Improving a minibinder against a Psychrobacter tetracyclin repressor-like protein

The target is a tetracyclin repressor-like C-terminal domain-containing protein from Psychrobacter, possibly a single domain of it: MSAQQKLYDYFQNWYDTQQNGCDHDKCLVVKLSAEVADISETMRKALDTGYQQTTMWLAEQIKAGWIDGSVPRHDNISAESMAKRWYFAWLGASLMAKISQTNTPLAEIWQMTTTQMGR

The starting design is a helical minibinder of 85 residues: SSSSSSSSSRRQRKLDAIAAMALSWARALIDGYEESGSKSPRLARRIARLKRQYDRVRRNGNREPDVERLADMLPSPASAMLKSL

Predicted structure:
């Protein structure tokens, strides 16, 4: 599986699971993180480390995509910065999708992400 | 990975590492919930499912379907890493 395909699959899965109204177990990250962060230091630290490890994994796939030619480089943006920009945009879009009761925010970020990964 | 024997051993080591990560995350969330004293029925149900799947992975020795179910419940890269094996 190419690095681009791994990135595509990761965000497609996020798009699909969020679209199903957040009854899916993955919604713990999006839906409960802020509440959990205020009530348990142990849970807060686990969530913070998870976000850092997730963005590190995304950055490694971006770097691999630069090496295998499946992901284009952009204007002196590091893989780490690009991964964080995607991850934070998807968290924000997920929140806004819930608020608006539409998938429009996710569709917007999906288009941005697929364009930037070379799809 | 070029050989299926070498690939199988490497895949199993990666699966075990992912399982260890997932189990550690699950333990932290379970302990944090218990520490919090929270009375949220929704959080309680999610933690109860997490505990059940945590116990299943530990009992059954990191079977890939069990690890996948656990990883899907977690705020970590474990699910993405597993799917990319």
């Amino acid at each position: 599986m190419s690095a681009q395909q791994k990135l595509y699959d990761y965000f497609q899965n996020w798009y699909d699971t969020q679209q199903n109204g957040c009854d899916h177990d993955k919604c713990l990250v999006v839906k409960l993180s802020a509440e959990v962060a205020d009530i348990s230091e142990t849970m807060r630290k686990a969530l913070d480390t998870g976000y850092q490890q997730t963005t590190m994994w995304l950055a490694e796939q971006i770097k691999a995509g630069w090496i295998d030619g499946s992901v284009p480089r952009h204007d002196n943006i590091s893989a780490e910065s690009m991964a964080k920009r995607w991850y934070f945009a998807w968290l924000g879009a997920s929140l806004m999708a819930k608020i608006s009761q539409t998938n429009t925010p996710l569709a917007e970020i999906w288009q941005m992400t697929t364009t930037q990964m070379g799809r | 990975s070029s050989s299926s024997s070498s690939s199988s051993s490497r895949r199993q080591r990666k699966l075990d590492a992912i399982a260890a990560m997932a189990l550690s995350w699950a333990r932290a969330l379970i302990d944090g919930y218990e520490e919090s004293g929270s009375k949220s029925p929704r959080l309680a149900r999610r933690i109860a499912r997490l505990k059940r799947q945590y116990d299943r992975v530990r009992r059954n020795g990191n079977r890939e379907p069990d690890v996948e179910r656990l990883a899907d419940m977690l705020p970590s890269p474990a699910s993405a890493m597993l799917k990319s094996l």

The site on the target is mostly helical. It offers aliphatic side chains such as L28, V29, L32, I39, M43 and L47, the aromatic rings of Y10, W14 and W57, and a polar loop running from D23 to K26. All structures and binding changes described here are computed predictions, not measurements. Each variant is compared with the baseline, the best design up to that point.

For the L43I variant, the predicted strength of binding grows sharply. In the binder's second helix, leucine only grazes target L28, L32, V36 and I39, whereas isoleucine settles against L28, L32, E35 and I39. Binder Y33 also gains contact with target I39, and binder R46 forms a hydrogen bond to the backbone of target C22. Leucine and isoleucine are the same size, so the benefit probably comes from where the side chain branches. L43I enters the baseline.

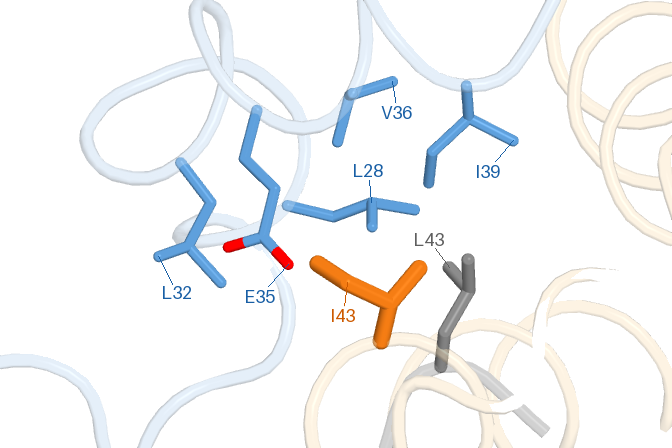
L43I is shown with the old side chain in gray, the new one in orange, and target L28, L32, E35, V36 and I39 in blue. Only one of the repeated predictions is pictured each time, with dashes for its possible hydrogen bonds; the description keeps to bonds found in a majority of the models.

Within the binder, the L50P change decreases its predicted affinity for the target. The leucine brushes target L28, while proline makes no lasting contact, and binder I43 loses its hold on target L28 and L32. Proline lacks the backbone NH that helices rely on, so it may distort the second helix. L50 stays.

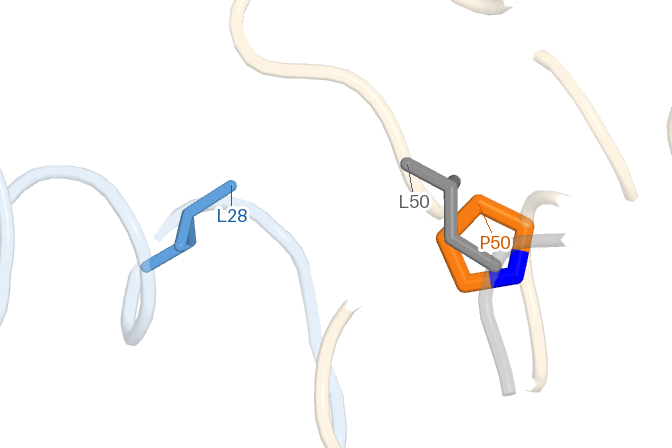
L50P is shown beside target L28.

The R46L variant looks like a worse binder than the baseline in the prediction. At this second-helix position, leucine still rests on target L28 but cannot make arginine's hydrogen bond to the target C22 backbone. Binder I43 also slips off target L28. The longer, polar side chain seems better suited here, and R46 is kept.

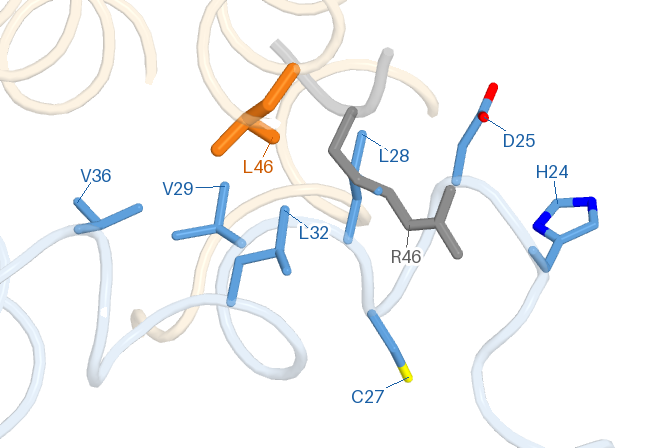
R46L is shown among target residues including D25, C27, L28 and L32.

For the W25F variant, modelled binding strengthens. In the binder's first helix, phenylalanine keeps tryptophan's contacts with target A46 and G50 while giving up a hydrogen bond to the A46 backbone. Contacts shift elsewhere too, with binder I43 trading target L28 and L32 for V36. A smaller ring may sit more easily against the target helix, though the contacts alone do not explain the gain. W25F is carried forward.

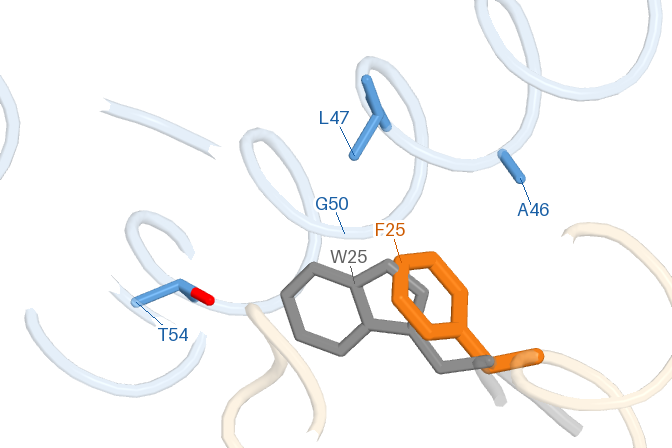
W25F is shown with target A46, L47, G50 and T54.

The A28G change lowers the binder's expected affinity. Alanine in the first helix lightly touches target T42 and A46, and glycine remains just as marginal while also brushing M43. Binder I43 loses contact with target V36. Glycine's flexibility may weaken the helix, a cost that contacts would hardly reveal. The edit is dropped.

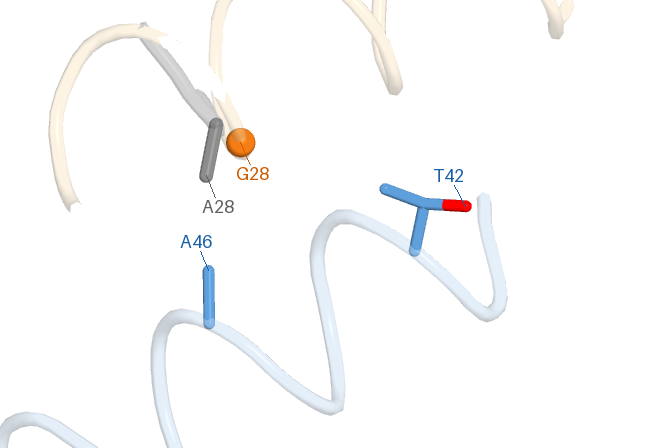
A28G is shown with target T42 and A46.

The P75N variant is predicted to be a better binder than the baseline. Proline, in the loop before the binder's fourth helix, leans on target V29. Asparagine hydrogen-bonds to target Y10 through both backbone and side chain, and lies against W14, K26, V29 and V30. Among other shifts, binder R42 gains a salt bridge with target E35. The likely lesson is that a small polar residue can fit a largely nonpolar patch when it finds a hydrogen-bond partner there. P75N joins the baseline.

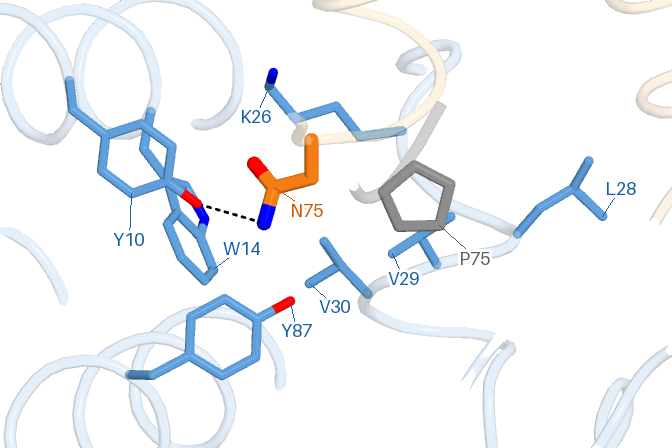
P75N is shown among target residues including Y10, W14, K26, V29 and V30.

For the F25Y variant, the computed strength of binding holds about steady. Both rings cover target A46, L47 and G50, and a new hydrogen bond from binder N75 to target Y87 brings no clear benefit. A single aromatic ring appears sufficient, with or without a hydroxyl. F25 remains.

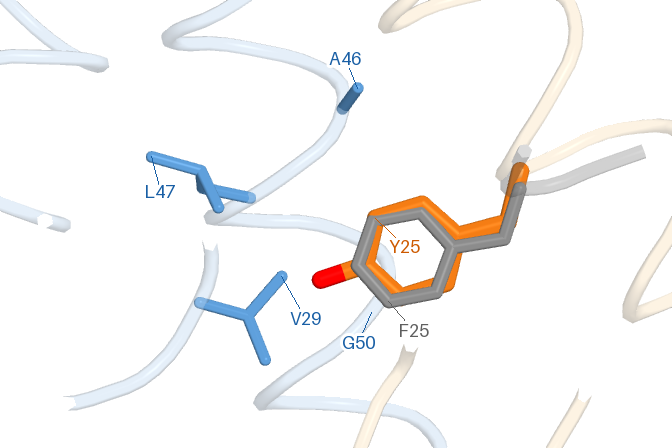
F25Y is shown with target V29, A46, L47 and G50.

The M21L change leaves predicted affinity essentially unaltered. Either side chain only skims target Q53 from the binder's first helix, so this position probably lies too near the rim for a conservative swap to matter. The baseline keeps M21.

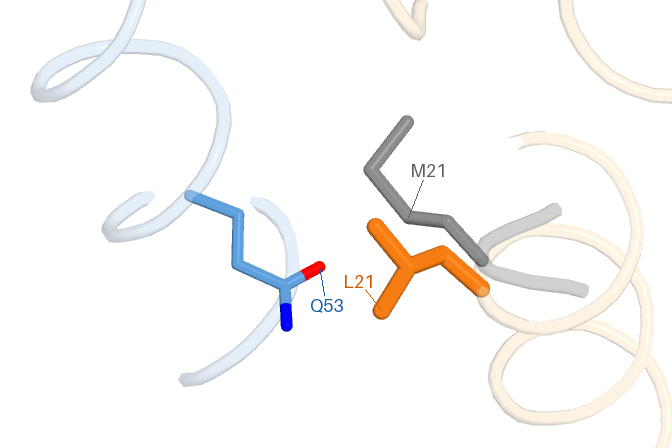
M21L is shown beside target Q53.

The N75D variant is modelled as a worse binder than the baseline. Aspartate forms a salt bridge with target K26 and stays against V29 and V30, but loses the hydrogen bonds to Y10 and the contact with W14. Nearby, binder D72 loses its hydrogen bonds to target N13 and K26, and binder P77 parts from target Y10. Aspartate resembles asparagine in shape, but its charged side chain cannot donate a hydrogen bond, and the salt bridge apparently fails to repay the lost network. N75 stays.

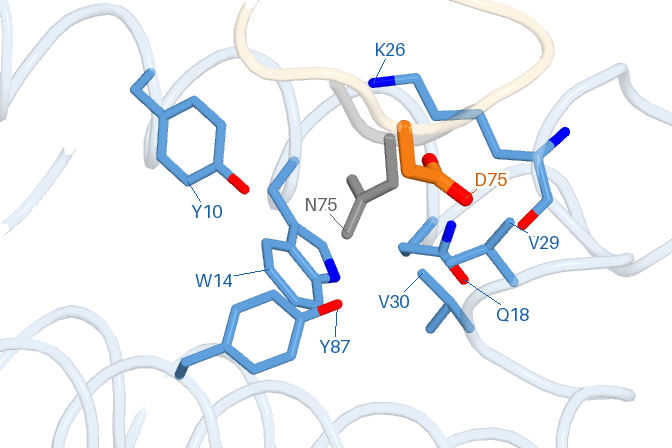
N75D is shown among target residues including Y10, W14, K26, V29 and V30.

For the S36F variant, predicted binding weakens greatly. Serine in the first helix sits against target I39. Phenylalanine reaches S40 as well, but binder G32 loses its backbone hydrogen bond to that residue, and binder Y33 and I43 lose target I39 and L28, respectively. The large ring probably wedges apart a close-fitting region. The edit is discarded.

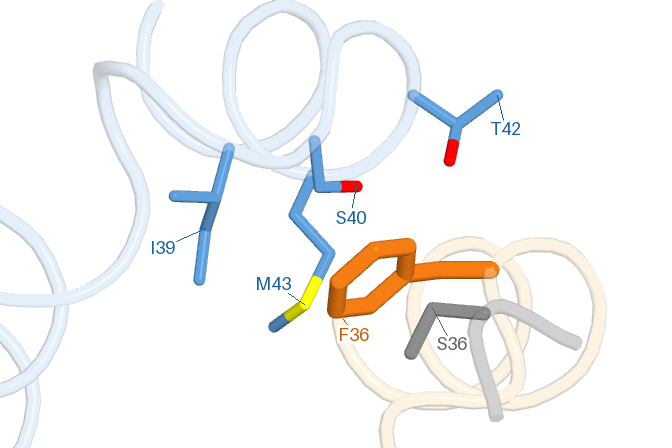
S36F is shown with target I39, S40, T42 and M43.

Within the binder, the G32N change sharply decreases computed affinity. Glycine, one helical turn from binder S36, makes a backbone hydrogen bond to target S40. Asparagine instead presses on target T42 and M43, while binder F25 loses target A46 and binder Y33 and S36 lose target I39. Having no side chain here seems to let the first helix approach closely, so glycine can help at one position and hurt at another. G32 is retained.

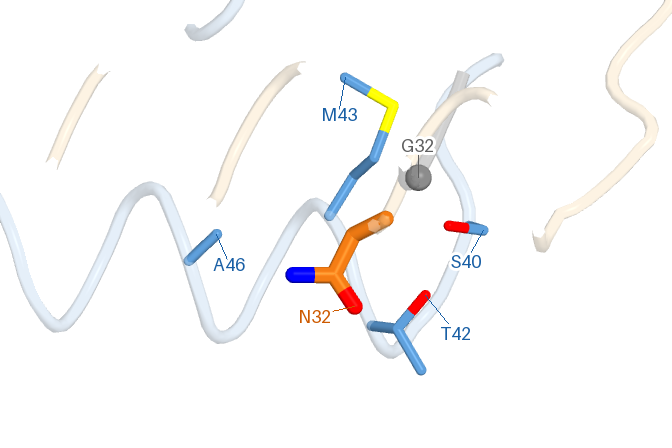
G32N is shown with target S40, T42, M43 and A46.

The K83R variant looks neither better nor worse than the baseline in predicted binding. Lysine in the fourth helix lies against target D9, whereas arginine makes only glancing contact with M1, D9 and N13. Binder R46 gains a hydrogen bond to the target H24 backbone. These small changes may offset each other, and K83 stays.

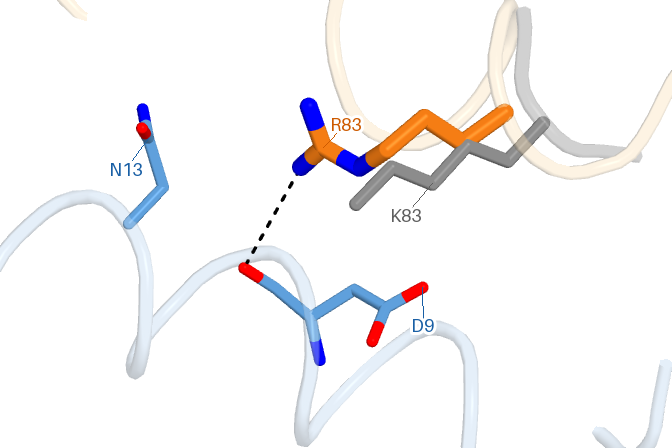
K83R is shown with target D9 and N13.

For the I47V variant, the expected strength of binding persists. Both branched side chains reach target L28 from the second helix, suggesting that isoleucine's extra carbon contributes little. The baseline keeps I47.

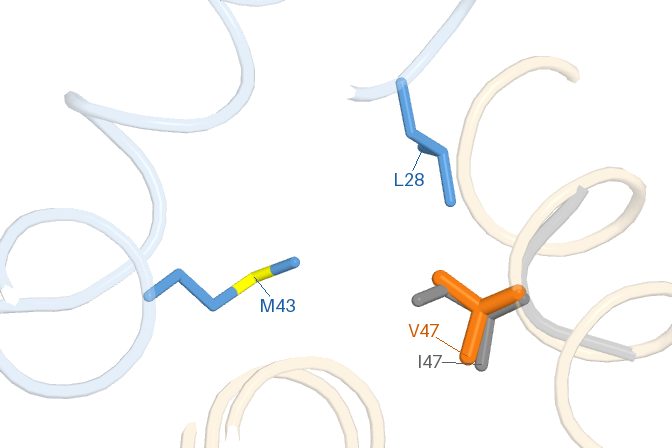
I47V is shown with target L28 and M43.

The binder's E35D change has little effect on its modelled affinity. Glutamate in the first helix scarcely reaches target T42, and the shorter aspartate has no consistent partner. There is presumably little to lose here, and the edit is not adopted.

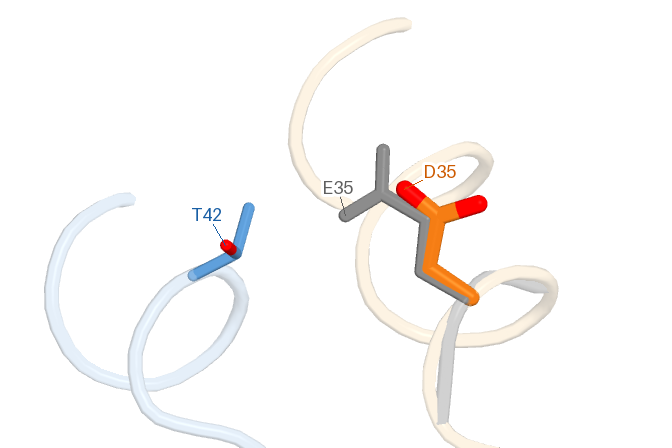
The binder's E35D edit is shown beside target T42.

The R49E variant is predicted to bind about as well as the baseline. Reversing this charge in the second helix removes a salt bridge with target D25 and leaves a faint contact with H24, while binder R46 loses target L32. The salt bridge may be worth little because water competes for both charges. R49 remains.

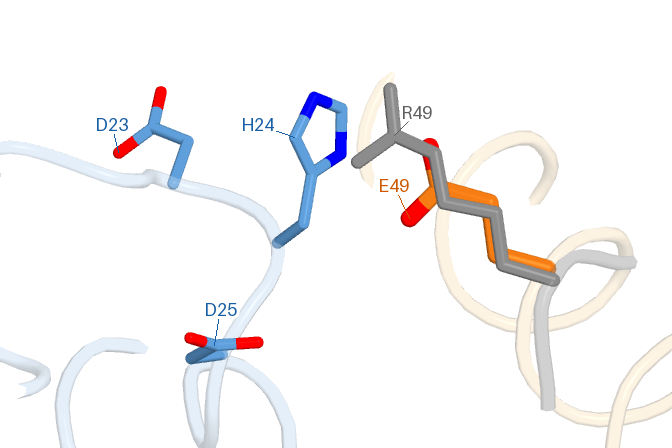
R49E is shown with target D23, H24 and D25.

For the D72N variant, computed binding strength stays level. From the binder's third helix, asparagine preserves both the hydrogen bond to target N13 and the backbone hydrogen bond to target K26, and binder N75 gains one to target Y87. The negative charge thus seems dispensable. D72 is kept.

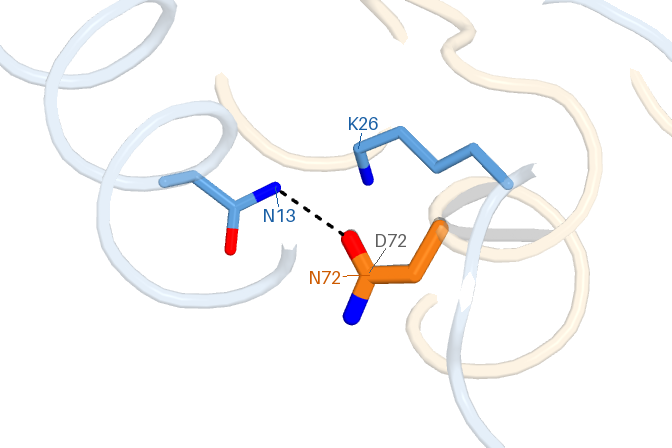
D72N is shown with target N13 and K26.

The P77E change greatly decreases the binder's predicted affinity. Proline, early in the fourth helix, nestles against target Y10, T54 and W57. With glutamate, the binder cannot be placed reliably on the target, so its contacts are unknown. A flexible, charged side chain is plausibly a poor substitute for a rigid nonpolar ring on this aromatic surface. P77 stays.

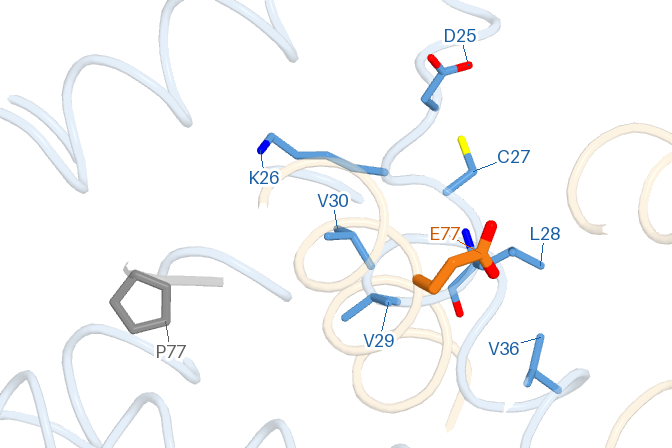
P77E is shown with the variant laid onto the earlier design's pose, along with target D25 through V30 and V36.

The best design overall is W25F/L43I/P75N, predicted to bind far better than the start: SSSSSSSSSRRQRKLDAIAAMALSFARALIDGYEESGSKSPRIARRIARLKRQYDRVRRNGNREPDVERLADMLNSPASAMLKSL

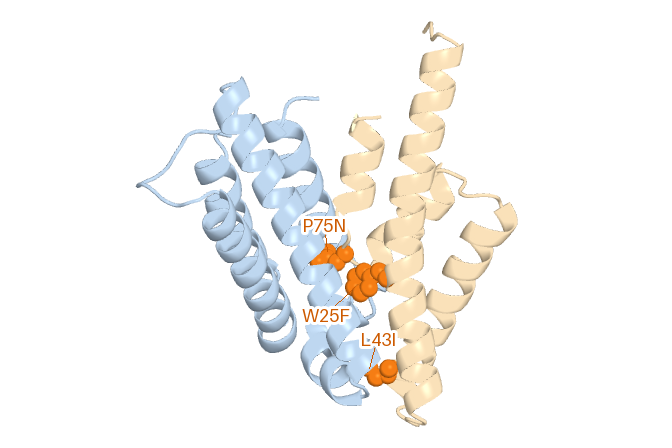
The whole final complex is shown with the target in pale blue, the binder in pale orange, and the side chains that differ from the start as orange spheres.

Against this target, the predictions favor a closely fitting first helix, with a single aromatic ring at binder position 25 over target A46, L47 and G50, glycine at 32 beside target S40, and a small residue at 36 against target I39. In the second helix they favor isoleucine at 43, facing target L28, L32 and I39, and arginine over leucine at 46. Further along, they favor a neutral asparagine at 75 to hydrogen-bond with target Y10, and proline at 77 against target Y10 and W57.

Binder positions 21, 35, 47, 72 and 83 tolerate the conservative swaps tried, and 49 even accepts a charge reversal. The predictions argue against added bulk at 32 or 36, negative charge at 75 or 77, and helix-weakening residues such as glycine at 28 or proline at 50.